# Designing a minibinder against a Curtobacterium prevent-host-death protein

The target is a prevent-host-death protein from Curtobacterium, or possibly one domain of it. Proteins of this family are generally the antitoxins of bacterial toxin-antitoxin pairs.

Target sequence: MTRRDGKPLVLTTKERSDDDEAVLDIAAQLIAAVTVNEHLPLHDRLAIPYPWLKMLSRADQQQFAREIVDVARGSFSLRQPRRLLLEMQAWRNSAEAIAAGWETTEPELLDEPVVVEKP

The starting design is a 72-residue minibinder: GKQKFKNPYVYKDEDGNYSLIQKLPDGRSVPIAILHPDGEIENKTKLSEEQLEKKIKFMKKLIKSKKYIVVQ

Folding the sequences together gives this model.
Amino acid sequence: MTRRDGKPLVLTTKERSDDDEAVLDIAAQLIAAVTVNEHLPLHDRLAIPYPWLKMLSRADQQQFAREIVDVARGSFSLRQPRRLLLEMQAWRNSAEAIAAGWETTEPELLDEPVVVEKP
Amino acid sequence: GKQKFKNPYVYKDEDGNYSLIQKLPDGRSVPIAILHPDGEIENKTKLSEEQLEKKIKFMKKLIKSKKYIVVQ
Repeated sequence: MTRRDGKPLVLTTKERSDDDEAVLDIAAQLIAAVTVNEHLPLHDRLAIPYPWLKMLSRADQQQFAREIVDVARGSFSLRQPRRLLLEMQAWRNSAEAIAAGWETTEPELLDEPVVVEKP
Repeated sequence: GKQKFKNPYVYKDEDGNYSLIQKLPDGRSVPIAILHPDGEIENKTKLSEEQLEKKIKFMKKLIKSKKYIVVQ
């Protein structure tokens, strides 16, 4: 898309723009983690910007550290940066589910569906 | 209020997806899995299929018994 003054424009949604910003923030934190405090294991360094990692087992924290850097490289190499966002969110979802006691009790729901309007 | 939800719960969206959601104490909702209209399950976590097995069964039980929230 090109404006009349000669500079091209890109039309995008707010959601995509917000996702792009989130991806840049993740990339910056990954760069910082891999380049600073090199005396610590990578998973401990990553737990500084992502303290929710502490909810995962030590083995899962280590797997996160191994995988997330590779996912970032692959995602940017393929020009698919949203994949990094989705992978980070999946890890965060796992940690938050565990922290919330995810496995425990049956919910108390009404006998029939309840319509909920957007707040 | 009067309506109590234990975690996790299910909601149905306008596209017919059923989402299994874990509610956090701070009010945020974490998606765990989605059952799509074609029957496919989308895992929204890094939890293994074995870790999800009982929760997916629970999600399907809620859907079958119509114990879910409908979003419009």

The site lies toward the target's C-terminus. It follows a helix from about Glu87 to Ala100, continues along a loop containing Trp102, Pro107 and several acidic residues, and ends in a short strand from Val114 to Val116.

None of these binders has been made or assayed, so every structure and binding outcome here is computed. Each trial mutates the template, meaning the best design so far, and is compared with it.

## Trial 1: T45E

Binder Thr45 sits in a loop and rests against Ser94 of the target helix. In simulations of the complex, the T45E variant is predicted to bind less favorably than the template. Its position on the target is uncertain, so no new contacts can be assigned. A longer, charged side chain may fit poorly so close to the helix. The template keeps threonine.

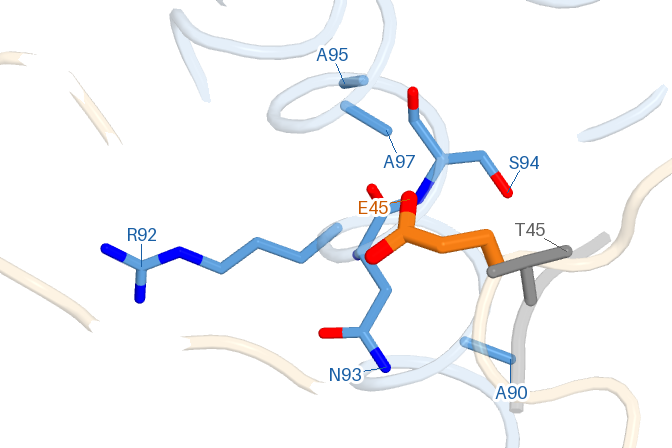
T45E laid onto the earlier design's pose near target Asn93, Ser94 and Ala97, with the old side chain gray, the new one orange and target residues blue. The close-ups each come from a single predicted structure, whose polar contacts are dashed; some don't hold up in repeat predictions, and the text doesn't count them.

## Trial 2: F58Q

Phe58, on the binder's first helix, lies against target Pro107. F58Q is expected to improve binding by a large margin. The glutamine contacts Leu109, farther along the target loop. A slimmer, more polar side chain may let this loop settle better than the phenyl ring does, though the changed contact alone hardly explains so large a gain. F58Q becomes the template.

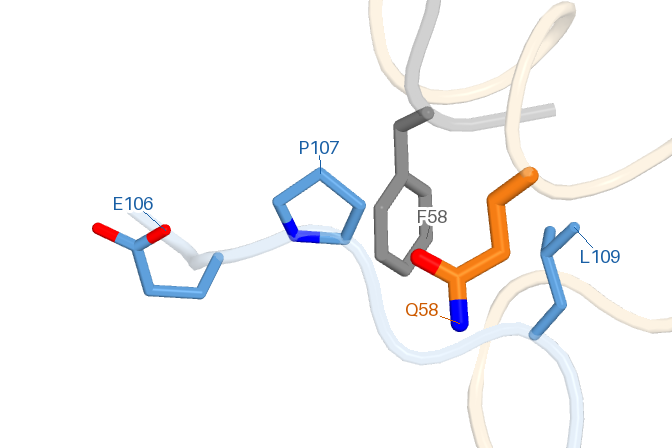
F58Q with target Glu106, Pro107 and Leu109.

## Trial 3: K55R

Lys55, on the same binder helix, hydrogen-bonds to the backbone of target Trp102 and lies against both Trp102 and Pro107. With K55R, the binder's predicted grip loosens. Arginine keeps the Trp102 interactions and adds a bond to the Thr105 backbone, but leaves Pro107. Binder Gln51 loses its bond to Trp102 and Gln58 loses Leu109, while the binder's C-terminal end gains contacts. The bulkier guanidinium group probably disturbs the fit of the target loop. Lysine stays.

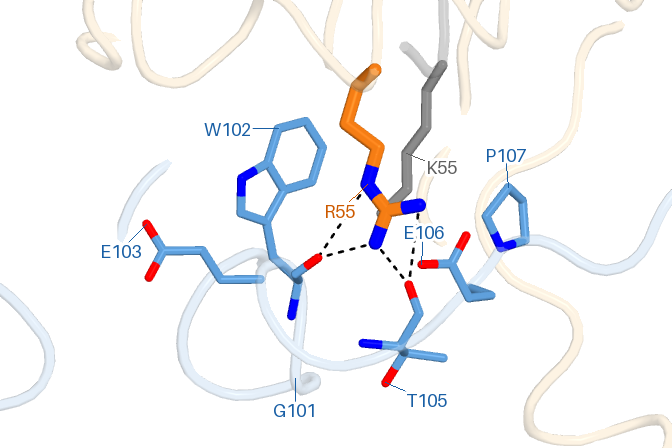
K55R with target Trp102, Thr105 and Pro107.

## Trial 4: K6A

Lys6, in a loop near the binder's N-terminus, touches target Leu110. The prediction for K6A is essentially no change in binding. Alanine touches Glu108 instead. Elsewhere, binder Phe5 reaches Val114 and the Leu47 backbone bonds to Ser94, while Gln58 loses Leu109. The long side chain seems dispensable in this template, and the mutation is not carried forward.

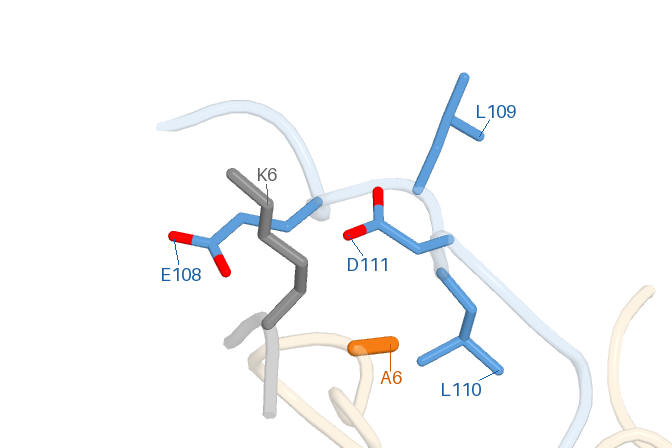
K6A with target Glu108, Leu110 and Asp111.

## Trial 5: L47I

Binder Leu47, a loop residue, nestles among target Ser94, Ile98 and Trp102. The L47I variant is computed to bind far less favorably than the template. The model cannot place it reliably, leaving its contacts unknown. Isoleucine is as hydrophobic as leucine but branches next to the backbone, so shape is the likely problem, either against the target or within the binder's loop. Leucine stays.

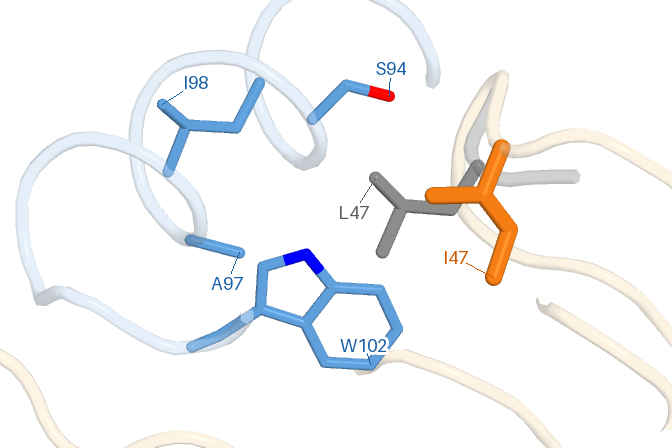
L47I with target Ser94, Ile98 and Trp102.

## Trial 6: K44V

Lys44, in the same binder loop, uses its backbone to hydrogen-bond to target Asn93. K44V is expected to weaken binding. Valine keeps that bond, and the only loss is between binder Gln58 and Leu109, which also occurs with the neutral K6A. The contacts therefore do not explain the result, though branching near the backbone may again suit this loop poorly. The template is unchanged.

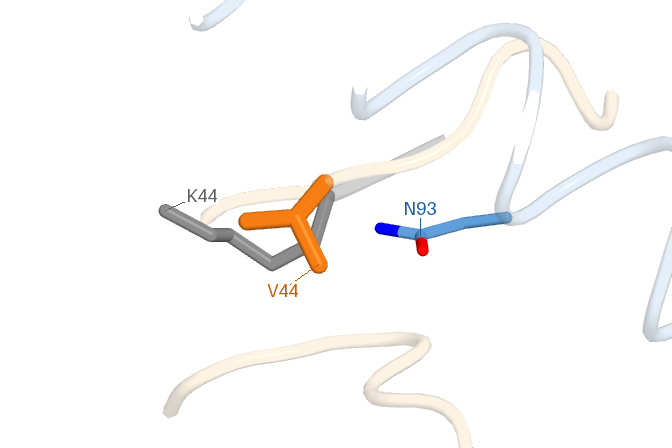
K44V with target Asn93.

## Trial 7: R28E

Arg28, on the binder's third strand, forms a salt bridge with target Glu96 but also sits near the like charge of Arg92. Reversing its charge with R28E leaves the modelled grip about as it was. Glutamate finds no lasting partner. Elsewhere, binder Pro8, Lys55 and Tyr68 gain contacts, and Gln58 loses Leu109. The arginine's attraction and repulsion may roughly cancel, making it cheap to replace. The template keeps Arg28.

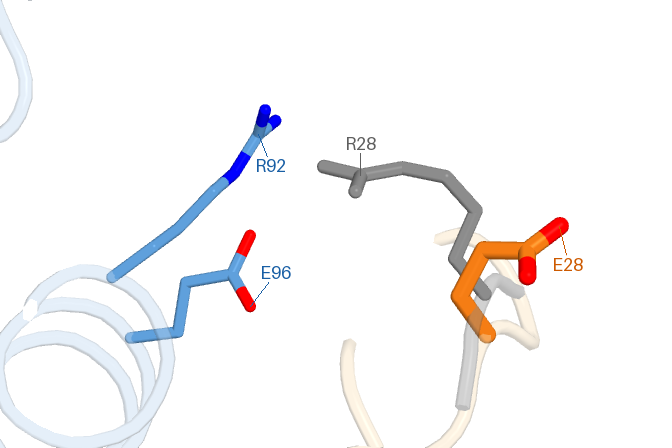
R28E with target Arg92 and Glu96.

## Trial 8: K55L

This mutation puts leucine in place of binder Lys55, which bonds to the target's Trp102 backbone and touches Trp102 and Pro107. The predicted effect is a large reduction in binding. Leucine still touches Trp102, but cannot form the hydrogen bond and misses Pro107. Binder Ile32 and Gln51 also lose Trp102, and Gln58 loses Leu109, while Lys67 and Val70 gain contacts farther along the target. Taken with K55R, this suggests that the position needs both a hydrogen-bond donor and a slender chain. Lysine offers both and is retained.

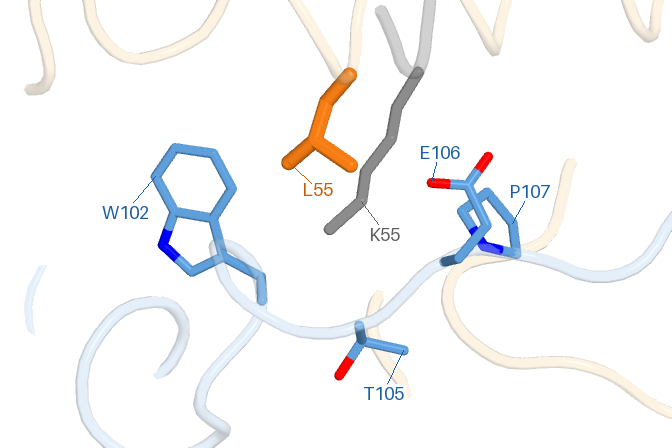
K55L with target Trp102, Thr105 and Pro107.

## Trial 9: K44L and L62A

Binder Lys44 bonds through its backbone to target Asn93, and Leu62, on the first helix, touches target Leu109. In simulation, the double variant is predicted to bind more favorably than the template. Both new residues keep those contacts. New ones appear elsewhere: binder Lys54 forms a salt bridge with Glu106, Pro8 meets Pro107, and Lys67 meets Leu110.

A smaller residue at 62 may give the target loop room, and leucine at 44 avoids valine's branching near the backbone. Neither mutation is tried alone, so the credit cannot be divided. Both enter the template.

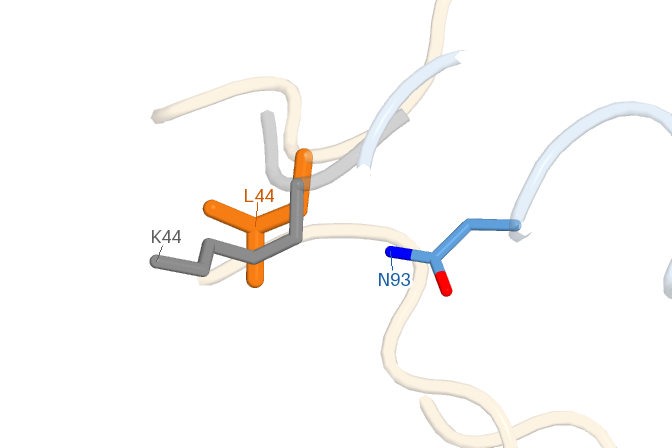
K44L with target Asn93.

## Trial 10: Q58H

In the current template, binder Gln58 rests against target Pro107. Q58H is expected to improve binding. Histidine spans Pro107, Glu108 and Leu109. Binder Lys61 also gains Leu109 as Lys6 loses it, and Val70 gains Val115. The imidazole plausibly offers a flat face for packing while remaining smaller and more polar than the original phenylalanine, which may suit a loop that mixes hydrophobic and acidic residues. Q58H joins the template.

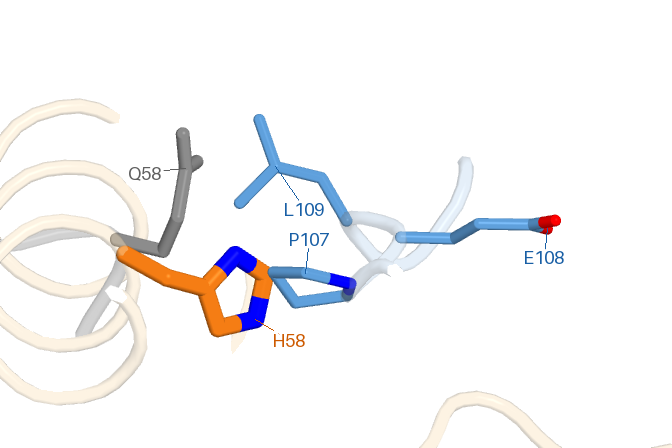
Q58H with target Pro107, Glu108 and Leu109.

## Trial 11: R28M and K66R

Binder Arg28 pairs with target Glu96 near Arg92, while Lys66, in a loop, only grazes target Pro113. With both replaced, the predicted grip is about the same. Methionine makes no persistent contact, and Arg66 stays as peripheral as the lysine. Together with R28E, this suggests that the Glu96 salt bridge brings little net benefit. Neither mutation is kept.

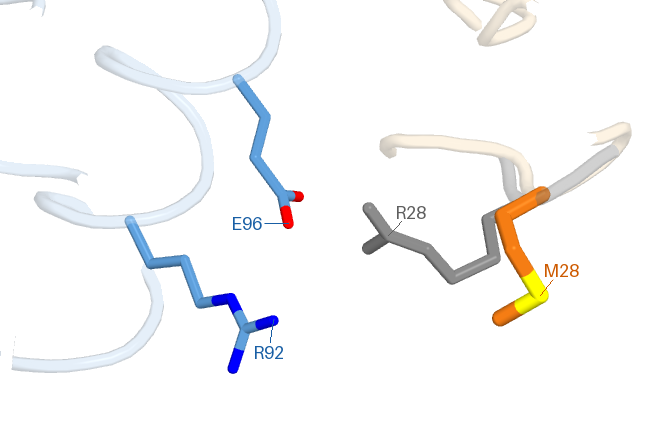
R28M with target Arg92 and Glu96.

## Trial 12: L47F and V70I

Binder Leu47 contacts target Ser94, Ile98 and Trp102. Val70, on the binder's fifth strand, forms backbone hydrogen bonds with target Val114 and Val116 and touches Val115. The pair of mutations is predicted to make little difference to binding.

Phenylalanine keeps leucine's partners and adds Ala97, while Ile70 preserves the strand pairing. However, binder Thr45 loses Ser94, and Gln51 loses its bonds to Trp102 and Glu103. Gains and losses may offset each other. Position 47 apparently accepts a larger residue, which supports branching rather than bulk as the trouble with L47I. The template stays as it is.

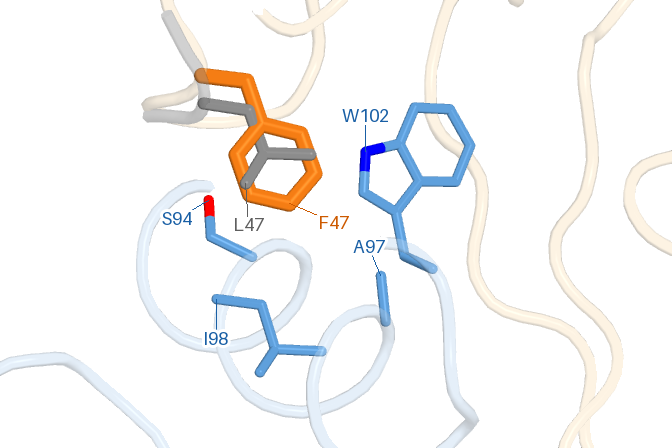
L47F with target Ser94, Ala97, Ile98 and Trp102.

## Trial 13: Q51I

Gln51, on the binder's first helix, hydrogen-bonds to target Glu103 and, through its backbone, to Trp102. The modelled binding of the Q51I variant is far less favorable than the template's. Isoleucine touches Glu103 but makes neither bond, and binder Lys54 loses both its Glu106 salt bridge and its Pro107 contact. The previous variant loses the Gln51 bonds at no net cost, so they are probably only part of the reason. Placing a branched hydrophobic group beside an acid may unsettle the loop more widely. Glutamine stays.

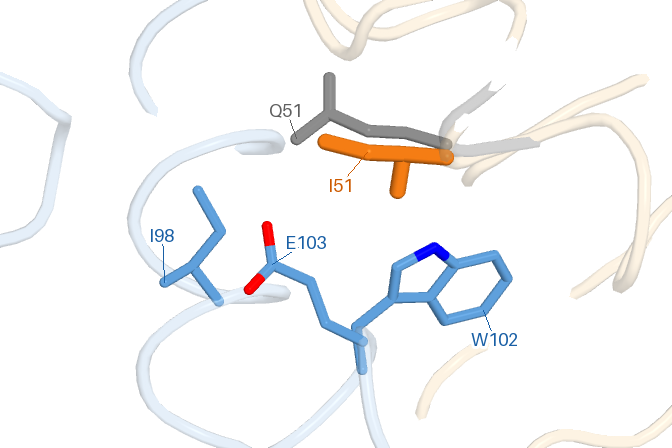
Q51I with target Ile98, Trp102 and Glu103.

## Trial 14: K46P

Binder Lys46, in the loop facing the target helix, forms a salt bridge with Glu87, lies along Ala90 and Trp91, and bonds through its backbone to Ser94. K46P is expected to weaken binding sharply. Proline retains only the Ala90 and Trp91 contacts, and the binder shifts on the target. Binder Pro31 and Leu44 lose their bonds to Asn93, and Val30 leaves Glu96. Proline removes the charge and the backbone NH while stiffening the loop, and any of these could contribute. Lysine is retained.

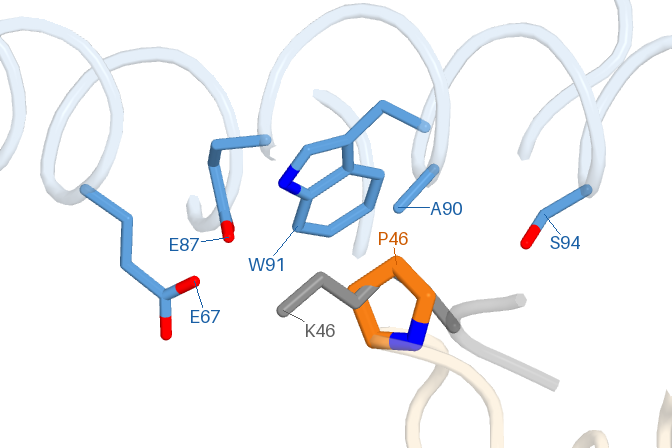
K46P with target Glu87, Ala90, Trp91 and Ser94.

## Trial 15: L52D and K66M

Leu52, on the binder's first helix, leans on target Trp102, and Lys66 just brushes target Pro113. Changing both loosens the predicted grip greatly. Aspartate makes no stable contact, while Met66 remains marginal. Binder Gln51 loses its bond to Trp102, Lys54 loses its salt bridge with Glu106, and His58 loses Glu108. Replacing hydrophobic cover on the tryptophan with a charge is the likelier cause, although no variant separates the two mutations. Neither is kept.

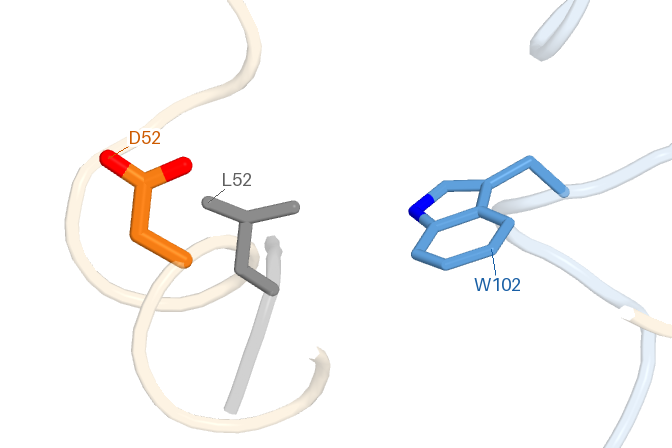
L52D with target Trp102.

## Trial 16: K6R

In this template, binder Lys6 forms salt bridges with target Glu108 and Asp111 and touches Leu110. The prediction for K6R is that binding stays about the same. Arginine keeps these interactions, lies against Glu108 and adds a bond to the Leu109 backbone. Binder Tyr9 gains Leu110, while Leu24 loses Glu96. As with K6A, the side chain seems to matter little, perhaps because solvent competes for these polar groups. The template keeps lysine.

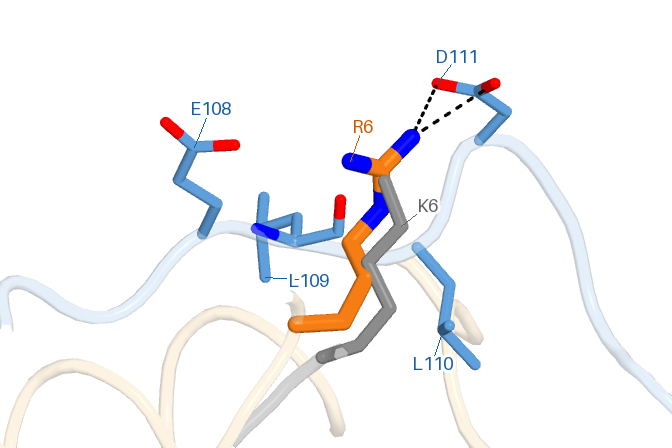
K6R with target Glu108, Leu109, Leu110 and Asp111.

## The resulting design

The best design is the template from trial 10, which differs from the start by K44L, F58H and L62A. It is predicted to bind far better than the starting design, and its interface is modelled with confidence.

Final sequence: GKQKFKNPYVYKDEDGNYSLIQKLPDGRSVPIAILHPDGEIENLTKLSEEQLEKKIKHMKKAIKSKKYIVVQ

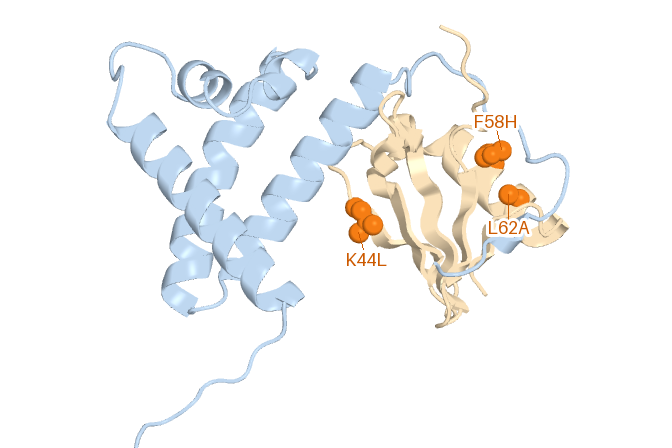
The whole final complex, with the target pale blue, the binder pale orange and the side chains that differ from the start as orange spheres.

## What this target wants from a binder

The predictions favor hydrophobic cover around target Trp102, supplied by binder Pro8, Ile32, Leu47 and Leu52. Position 47 suits leucine and appears to tolerate phenylalanine, but not isoleucine. A negative charge at 52 is best avoided, on the evidence of a double mutation.

Along the target helix, they favor keeping binder Thr45 and Lys46, with backbone bonds to Asn93 and Ser94. Glutamate at 45, proline at 46 and valine at 44 all lower predicted binding.

Along the target loop, they favor polar side chains of the right shape: glutamine at 51, lysine at 55, and histidine at 58, ahead of glutamine and well ahead of phenylalanine. Isoleucine at 51 and leucine or arginine at 55 are disfavored. Leu44 and Ala62 are supported only as a pair.

The binder's C-terminal residues 68 to 72 pair with target Val114 and Val116 through the backbone, and isoleucine can apparently replace valine at 70. Binder positions 6 and 28 tolerate the substitutions tried, so their salt bridges look less important than the fit from Trp102 to Leu109.